Scientist: The target is HmoB, a bacterial heme-degrading monooxygenase. The site combines helices, strands and loops, and the design is a 65-residue helical minibinder.

Target sequence: MKASQAIWPSFVGEPMVGSMHVVISQFVVANDMEEEVRQAFRDRPHLVDDAPGFVRMEVVCPVEEPAKFWLMTYWEDAESFQSWHRSHKYQDSHMGIPKGLKLVPGQNKIFQFNHICS

Starting binder: DNEEMWKALSPEDQALLIRLISMFGGIFASGKATDDDYFVFHFVMYFILEYFRRKAEERRAAAAQ

Modelled complex:
Amino acid sequence: MKASQAIWPSFVGEPMVGSMHVVISQFVVANDMEEEVRQAFRDRPHLVDDAPGFVRMEVVCPVEEPAKFWLMTYWEDAESFQSWHRSHKYQDSHMGIPKGLKLVPGQNKIFQFNHICS
Amino acid sequence: DNEEMWKALSPEDQALLIRLISMFGGIFASGKATDDDYFVFHFVMYFILEYFRRKAEERRAAAAQ
């Protein structure tokens, strides 16, 4: 997957080794709430922008599969991502996971990449 | 805190949030959720909850005027 525009960080000074870490979370909306999901991402408060090592985030849908989403995040390195992910897991059992929603098995995937070039 | 956020949301936004969480509900209820399912759920829900936390804060601020 080629989604990066830049090699992180500066080539000024010595040495810079390694590449950005790209994480794509793929999921499929199964309950006809695609537009609500799009709106939530469009209007989110961007709090992740303050996370150490975060570079940017992009959200896209395939033209012919509007219920499928790729949440693409770019990190300075894998450690930055793992640190952030570890500290931000959803744990709220008070709301529970509602029953009755149809499953879309095998549609949720995580992809991790080393960024090579742009 | 998710409980504080929940209490501050309008009934309409509470219903909307439950419907959005529901898009993942069947996966976890099946007992067959994979590690990727959990990862994606936690990752996506972080961003969805950011949006609703902002709405809850706006509503609390309006009520406290």
């Amino acid at each position: 997957m080629k989604a990066s525009q830049a090699i992180w960080p500066s080539f000024v000074g010595e040495p810079m080794v390694g590449s950005m870490h790209v994480v794509i979370s793929q999921f499929v909306v199964a309950n006809d709430m695609e537009e609500e999901v799009r709106q939530a991402f469009r209007d989110r408060p961007h709090l992740v922008d303050d996370a150490p090592g975060f570079v940017r985030m992009e959200v896209v849908c395939p033209v012919e599969e509007p219920a499928k989403f790729w949440l693409m995040t770019y990190w300075e390195d894998a450690e930055s991502f793992q640190s952030w992910h570890r500290s931000h897991k959803y744990q709220d059992s008070h709301m529970g996971i509602p029953k009755g929603l149809k499953l879309v098995p095998g549609q949720n995937k995580i992809f991790q990449f080393n960024h090579i070039c742009s | 805190d998710n409980e504080e956020m929940w209490k501050a949301l309008s009934p309409e936004d509470q219903a909307l949030l439950i419907r959005l969480i529901s898009m993942f509900g069947g996966i976890f209820a099946s007992g067959k959720a994979t590690d990727d399912d959990y990862f994606v759920f936690h990752f996506v829900m972080y961003f969805i909850l950011e949006y609703f936390r902002r709405k809850a804060e706006e509503r609390r601020a309006a009520a406290a005027q």

Colleague: All structures and binding outcomes here are predicted, and none is measured. Each round is compared with the reference, the best design so far.

Scientist: What does D36L+V40Q+V44H do? In binder helix 3, D36 rests against target K109 and I110, V40 against target F27 and N108, and V44 against F27 too.

Colleague: Predicted affinity falls, and the binder has no reliable placement. Polar groups may be costly beside the target's F27 ring, although the substitutions cannot be judged separately.

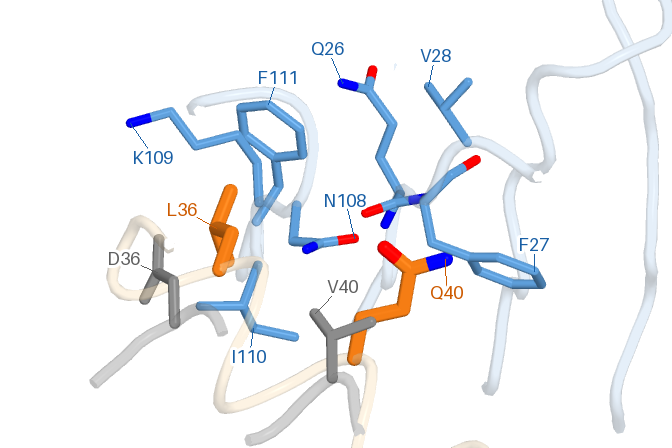
D36L and V40Q overlaid on the reference pose, with old side chains gray, new ones orange, and target residues, including F27, N108 and I110, blue. These views use one predicted model apiece and draw its polar contacts as dashes; only those that persist from model to model count as bonds in the text.

Scientist: And F41L+F43W+Y51F? Binder F41 touches target Y90, F43 sits among target S25, L71, T73, F81 and W84, and Y51 meets target A40 and D43.

Colleague: It is expected to hurt. The pose becomes uncertain, and one possibility is that tryptophan is too bulky for the pocket around position 43.

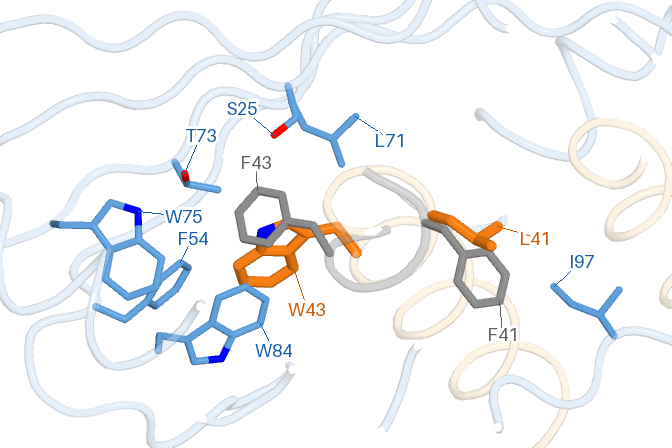
F43W and F41L, with target L71, W84 and I97.

Scientist: Next is N2H+G25D+F41I. Binder N2 hydrogen-bonds to target D92 and touches M95, G25 grazes target I97 and L101, and F41 lies against target Y90.

Colleague: The variant is inferior by the score, with no dependable pose. Aspartate may be unwelcome beside those hydrophobic residues.

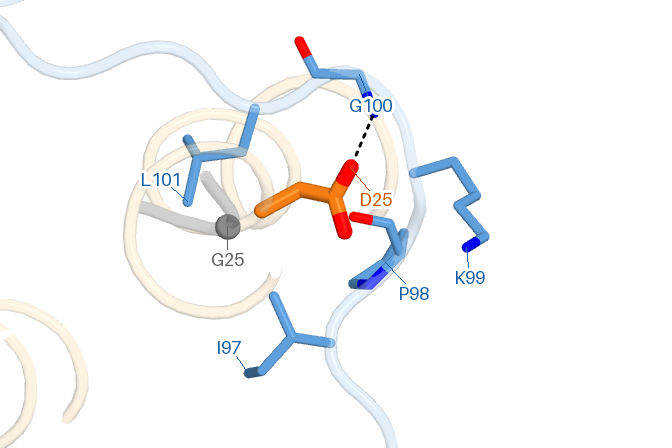
G25D beside target I97, P98 and L101.

Scientist: What about M23P+F39M+F41Y? M23, in binder helix 2, contacts target V29 and V37. F39 meets target F81, H85 and I110, and F41 meets target Y90.

Colleague: Predicted affinity falls, so the starting design remains the reference. Without a trustworthy pose, contacts cannot tell us which substitution is responsible.

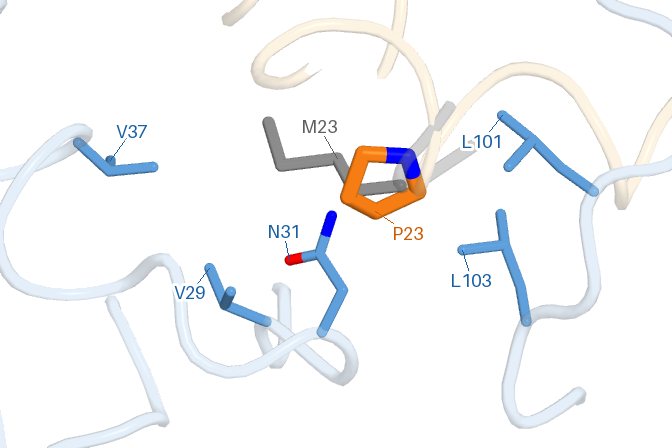
M23P near target V29, V37 and L103.

Scientist: How does L17F+I27L+F43I fare? In binder helix 2, L17 touches target M95 and I27 touches target L103. F43 occupies the pocket beside target F81 and W84.

Colleague: Predicted affinity rises, and this becomes the reference. F17 now meets target I97, while L27 keeps target L103. I43 lies against target F81, W84 and H85, no longer reaching L71 or T73. Binder Y46 and E50 gain hydrogen bonds to the target backbone at V48 and H46, respectively. A smaller hydrophobic residue may let helix 3 seat better, but none of the substitutions is isolated.

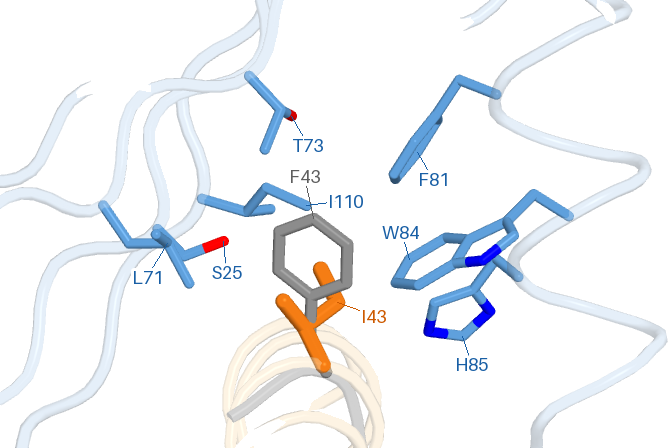
F43I among target L71, F81, W84 and H85.

Scientist: From there, M23W+A33K+F39S? Binder M23 now contacts target F27 and V29, loop residue A33 brushes target P105, and F39 touches target H85 and I110, its backbone hydrogen-bonding to H85.

Colleague: The modelled interface deteriorates. W23 adds target N31 and V37, and S39 hydrogen-bonds to target H85 and keeps I110, but K33 finds no lasting partner. Losing the ring at 39 may cost more than tryptophan adds.

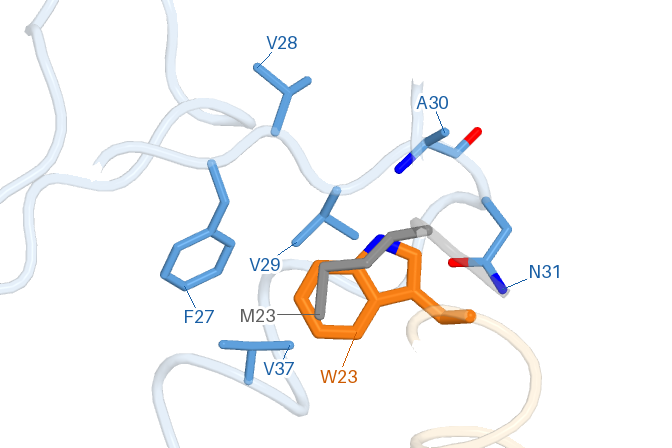
M23W with target F27, V29, N31 and V37.

Scientist: Consider E3Y+G25L+R54Y. Binder E3 skims target H94 and M95, and G25 skims target K102 and V104. R54 touches target P45 and hydrogen-bonds to the backbone of target D43.

Colleague: That is expected to hurt. Y3 meets target H94, L25 reaches target I97 and P98, and Y54 keeps target P45. However, the arginine's hydrogen bond disappears, as does binder E50's to target H46, and the added packing may not compensate.

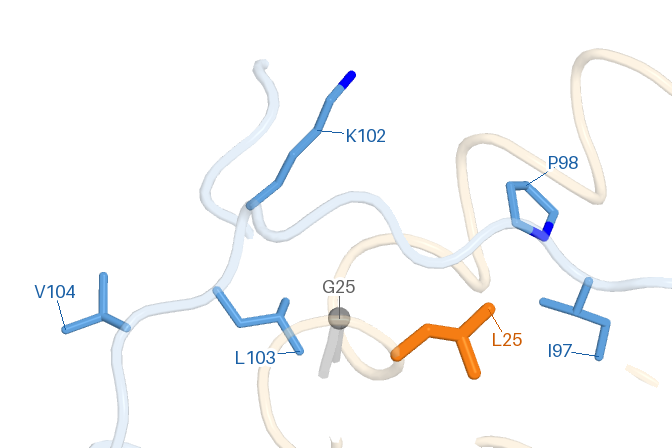
G25L near target I97, P98 and K102.

Scientist: What of Y46A+F47L+L49F? Binder Y46 contacts target V48, W84 and H88 and hydrogen-bonds to V48's backbone. F47 nestles among target F41, V48, M57 and L71, and L49 touches target Y90.

Colleague: Predicted affinity falls sharply, and no convincing pose emerges. Shrinking neighbouring aromatics probably leaves this hydrophobic region underfilled, and alanine has no hydroxyl to bond with.

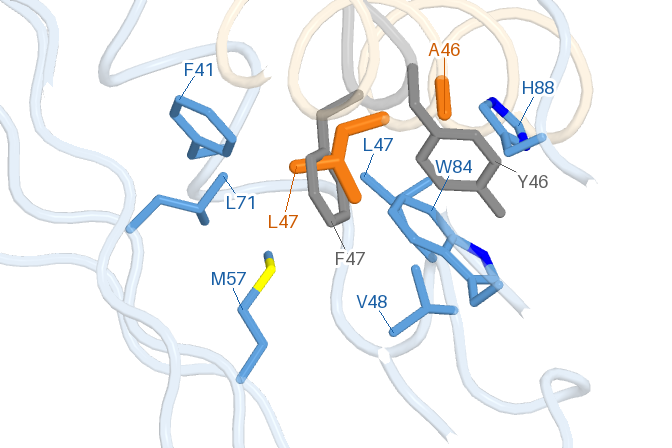
F47L and Y46A among target V48, M57, L71 and W84.

Scientist: Then N2S+F17I+L49V? Binder N2 only brushes target Y90, H94 and M95, while F17 rests on target I97 and L49 on target Y90.

Colleague: It is far inferior by the score, and its placement is uncertain. The smaller, beta-branched side chains at 17 and 49 may reach less well, and valine is a weak helix former.

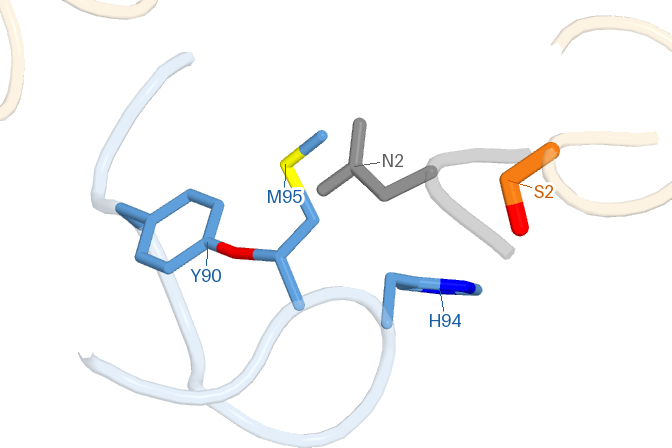
N2S near target Y90, H94 and M95.

Scientist: And I21V+H42V+Y46L? Binder I21 grazes target I97 and L101. H42 touches target K89 and Y90, hydrogen-bonding to Y90's backbone, and Y46 bonds to target V48 beside W84 and H88.

Colleague: The modelled interface deteriorates badly, leaving no reliable pose. Valine and leucine cannot make side-chain hydrogen bonds, which may explain the loss.

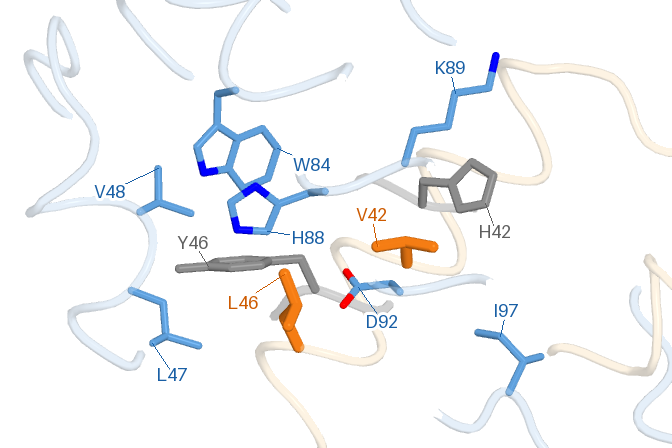
Y46L and H42V with target V48, W84, H88 and K89.

Scientist: What happens with M23P+F24W+K32E? Binder M23 contacts target F27 and V29. F24 touches target L103 and shares a backbone hydrogen bond with target V104, while loop residue K32 skims target P105.

Colleague: Predicted affinity rises sharply, making this the reference. P23 meets target A30 and L103, with a backbone hydrogen bond to L103. W24 spans target F27, L103 and N108, and E32 forms a salt bridge with target K102 while touching P105. Binder R19 and S22 gain hydrogen bonds to the target backbone at N31 and G100, although S22 loses its bond to N31 and binder V40 leaves target S25 and F27.

The larger ring, complementary charge and rigid proline may together fit the target's loop better. M23P also appears in an earlier losing round, so it is no guarantee by itself.

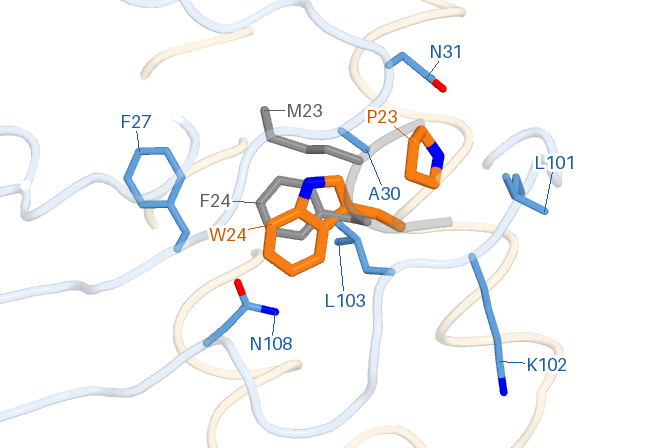
M23P and F24W with target F27, A30, L103 and N108.

Scientist: How about L27F+D36I+D37L? Binder L27 touches target L103 and P105. D36 touches target K109 and hydrogen-bonds to I110's backbone, while D37 hydrogen-bonds to target G106 and N108.

Colleague: This is expected to hurt greatly, and the pose is unresolved. Hydrophobic replacements cannot reproduce the aspartates' hydrogen bonds, which probably help position the start of helix 3.

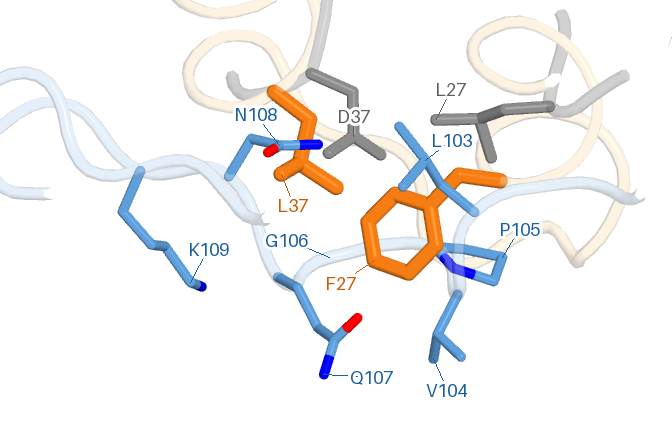
L27F and D37L overlaid on the reference pose, near target L103, P105, G106 and N108.

Scientist: Take W6F+P23M+H42D. W6, in binder helix 1, touches target M95. P23 meets target A30 and L103, and H42 meets target K89 and Y90.

Colleague: Predicted affinity falls steeply. F6 has no stable contact, and M23 touches target V29 and L103 without the backbone bond. D42 keeps the bond to target Y90 and adds one to H85, but no longer packs against Y90. Binder S22 also loses target P98 and G100. That suggests proline helps align helix 2 with the loop, though the other substitutions may contribute.

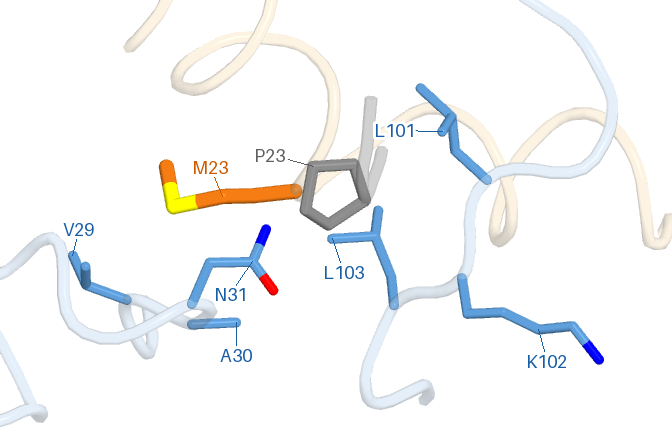
P23M beside target V29, A30 and L103.

Scientist: What follows from L20F+A29V+D37M? Binder L20 rests on target M33, A29 on target K99, and D37 bonds to target G106 and N108.

Colleague: By the score it is far inferior, with no credible pose. Losing the aspartate's bonds is again a plausible cause, as is crowding at 20 or 29.

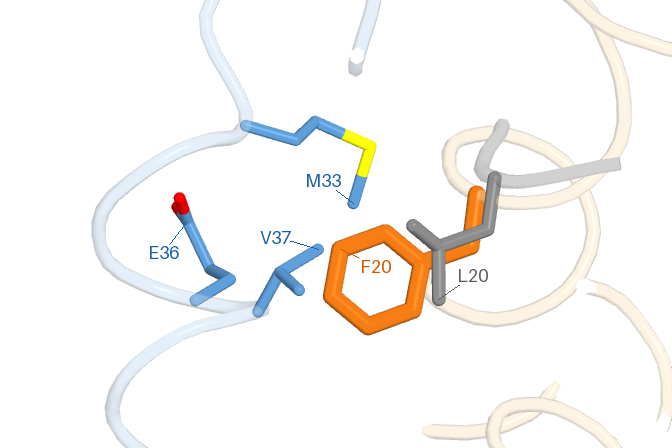
L20F overlaid on the reference pose, with target M33, E36 and V37.

Scientist: And E32N+D36S+I43Q? Binder E32 pairs with target K102, D36 contacts target K109 and I110, and I43 sits among target S25, F81, W84 and H85.

Colleague: The modelled interface deteriorates severely, and the binder cannot be placed with confidence. Removing the salt bridge's charge and putting an amide into a largely aromatic pocket could both be costly.

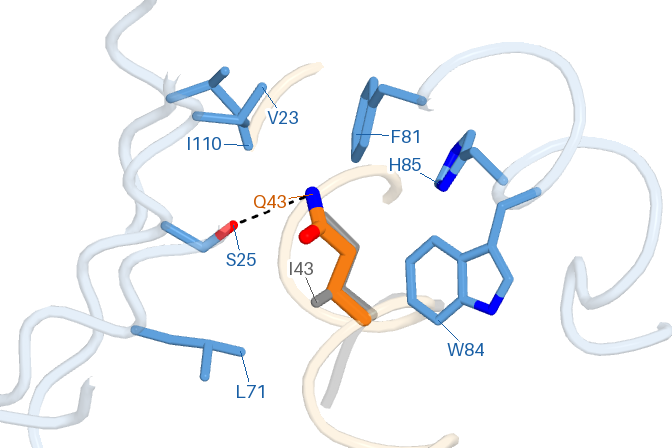
I43Q among target S25, F81, W84 and H85.

Scientist: What does S22G+F39M+F41Y give? Binder S22 touches target P98 and shares a backbone bond with G100. F39 contacts target F81, H85 and I110, and F41 contacts target Y90 and I97.

Colleague: A large fall in predicted affinity. G22 loses the bond and only grazes the loop. M39 keeps its neighbours but loses the backbone bond to target H85, and Y41 merely brushes target D92. Glycine may loosen helix 2. F39M+F41Y also accompanies M23P in the earlier loss, which casts suspicion on that pair.

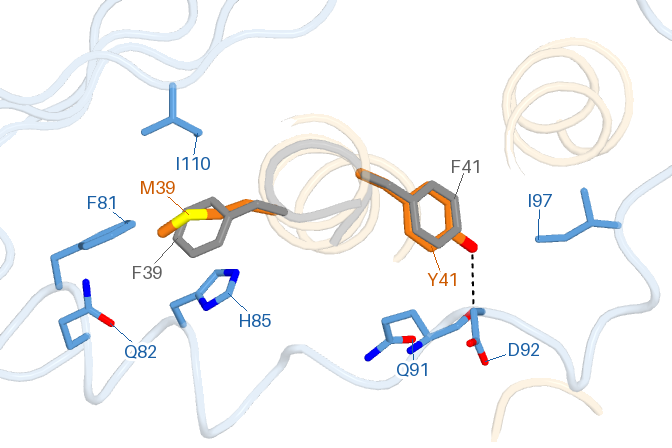
F39M and F41Y with target F81, H85, D92 and I110.

Scientist: How does P23D+Y46V+F47V compare? Binder P23 meets target A30 and L103, Y46 meets target V48, W84 and H88, and F47 meets target F41, V48, M57, L71 and W84.

Colleague: It is expected to hurt a great deal, and yields no dependable pose. Valines are probably too short to replace those rings, though losing proline could matter too.

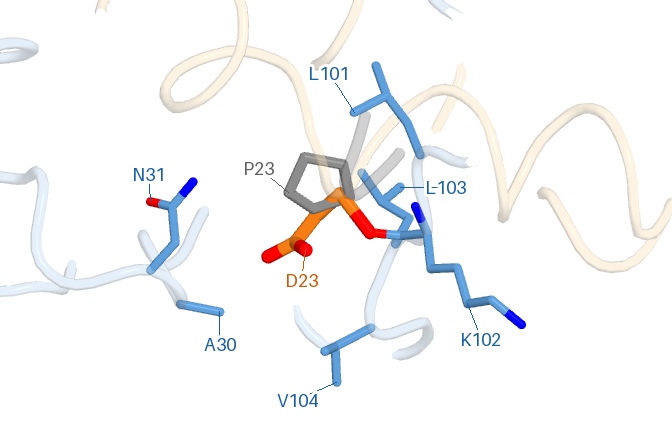
P23D near target A30, K102 and L103.

Scientist: And D36Q+V40N+I43V? Binder D36 contacts target K109 and I110, V40 lies along target N108 through I110, and I43 touches target S25, F81, W84 and H85.

Colleague: Predicted affinity falls markedly, with the pose in doubt. Asparagine may pack poorly against the target's strand, glutamine may misplace the hydrogen bond, and valine may underfill the pocket.

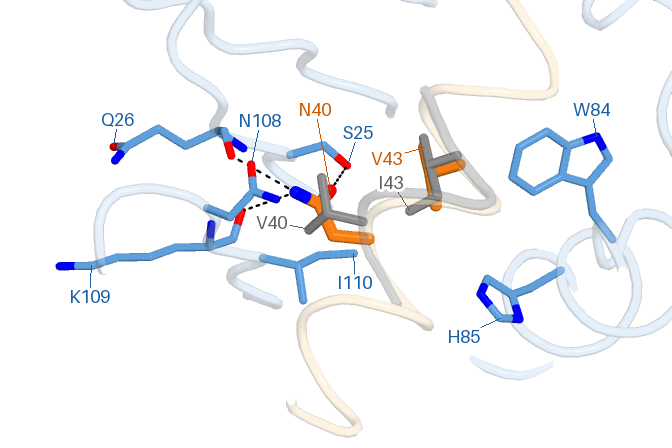
V40N and I43V with target S25, W84, N108 and I110.

Scientist: Which design is best overall?

Colleague: The one carrying L17F+I27L+F43I and M23P+F24W+K32E. It is far superior to the start by the score, and its interface is confidently predicted.

Final binder: DNEEMWKALSPEDQALFIRLISPWGGLFASGEATDDDYFVFHIVMYFILEYFRRKAEERRAAAAQ

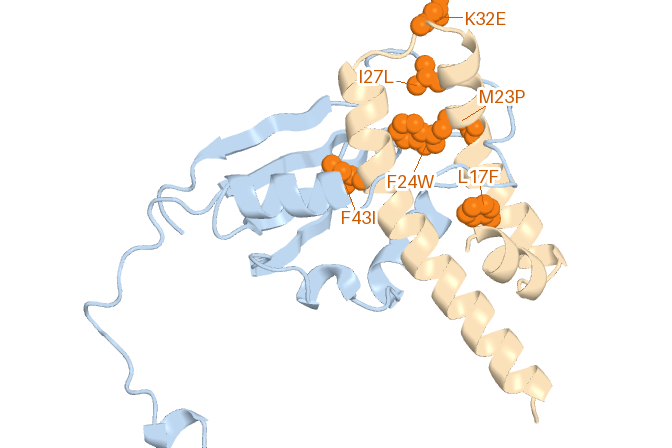
The whole final complex, with the target pale blue, the binder pale orange and side chains that differ from the start as orange spheres.

Scientist: So what does this target want from a binder?

Colleague: The predictions favor a hydrophobic face on binder helix 3, with aromatics at 39, 41, 46 and 47, isoleucine at 43, valines at 40 and 44, and leucine at 49. Binder D36, D37, H42, Y46 and E50 supply hydrogen bonds to the target backbone. Along the target loop around L103, the favored combination is binder S22, P23, W24 and L27, with an acidic residue at 32 facing target K102.

They disfavor shrinking the rings at 46 and 47, putting polar side chains at 40 or 43, and replacing the aspartates at 36 and 37. Because every round combines substitutions, these preferences are inferences about positions working together.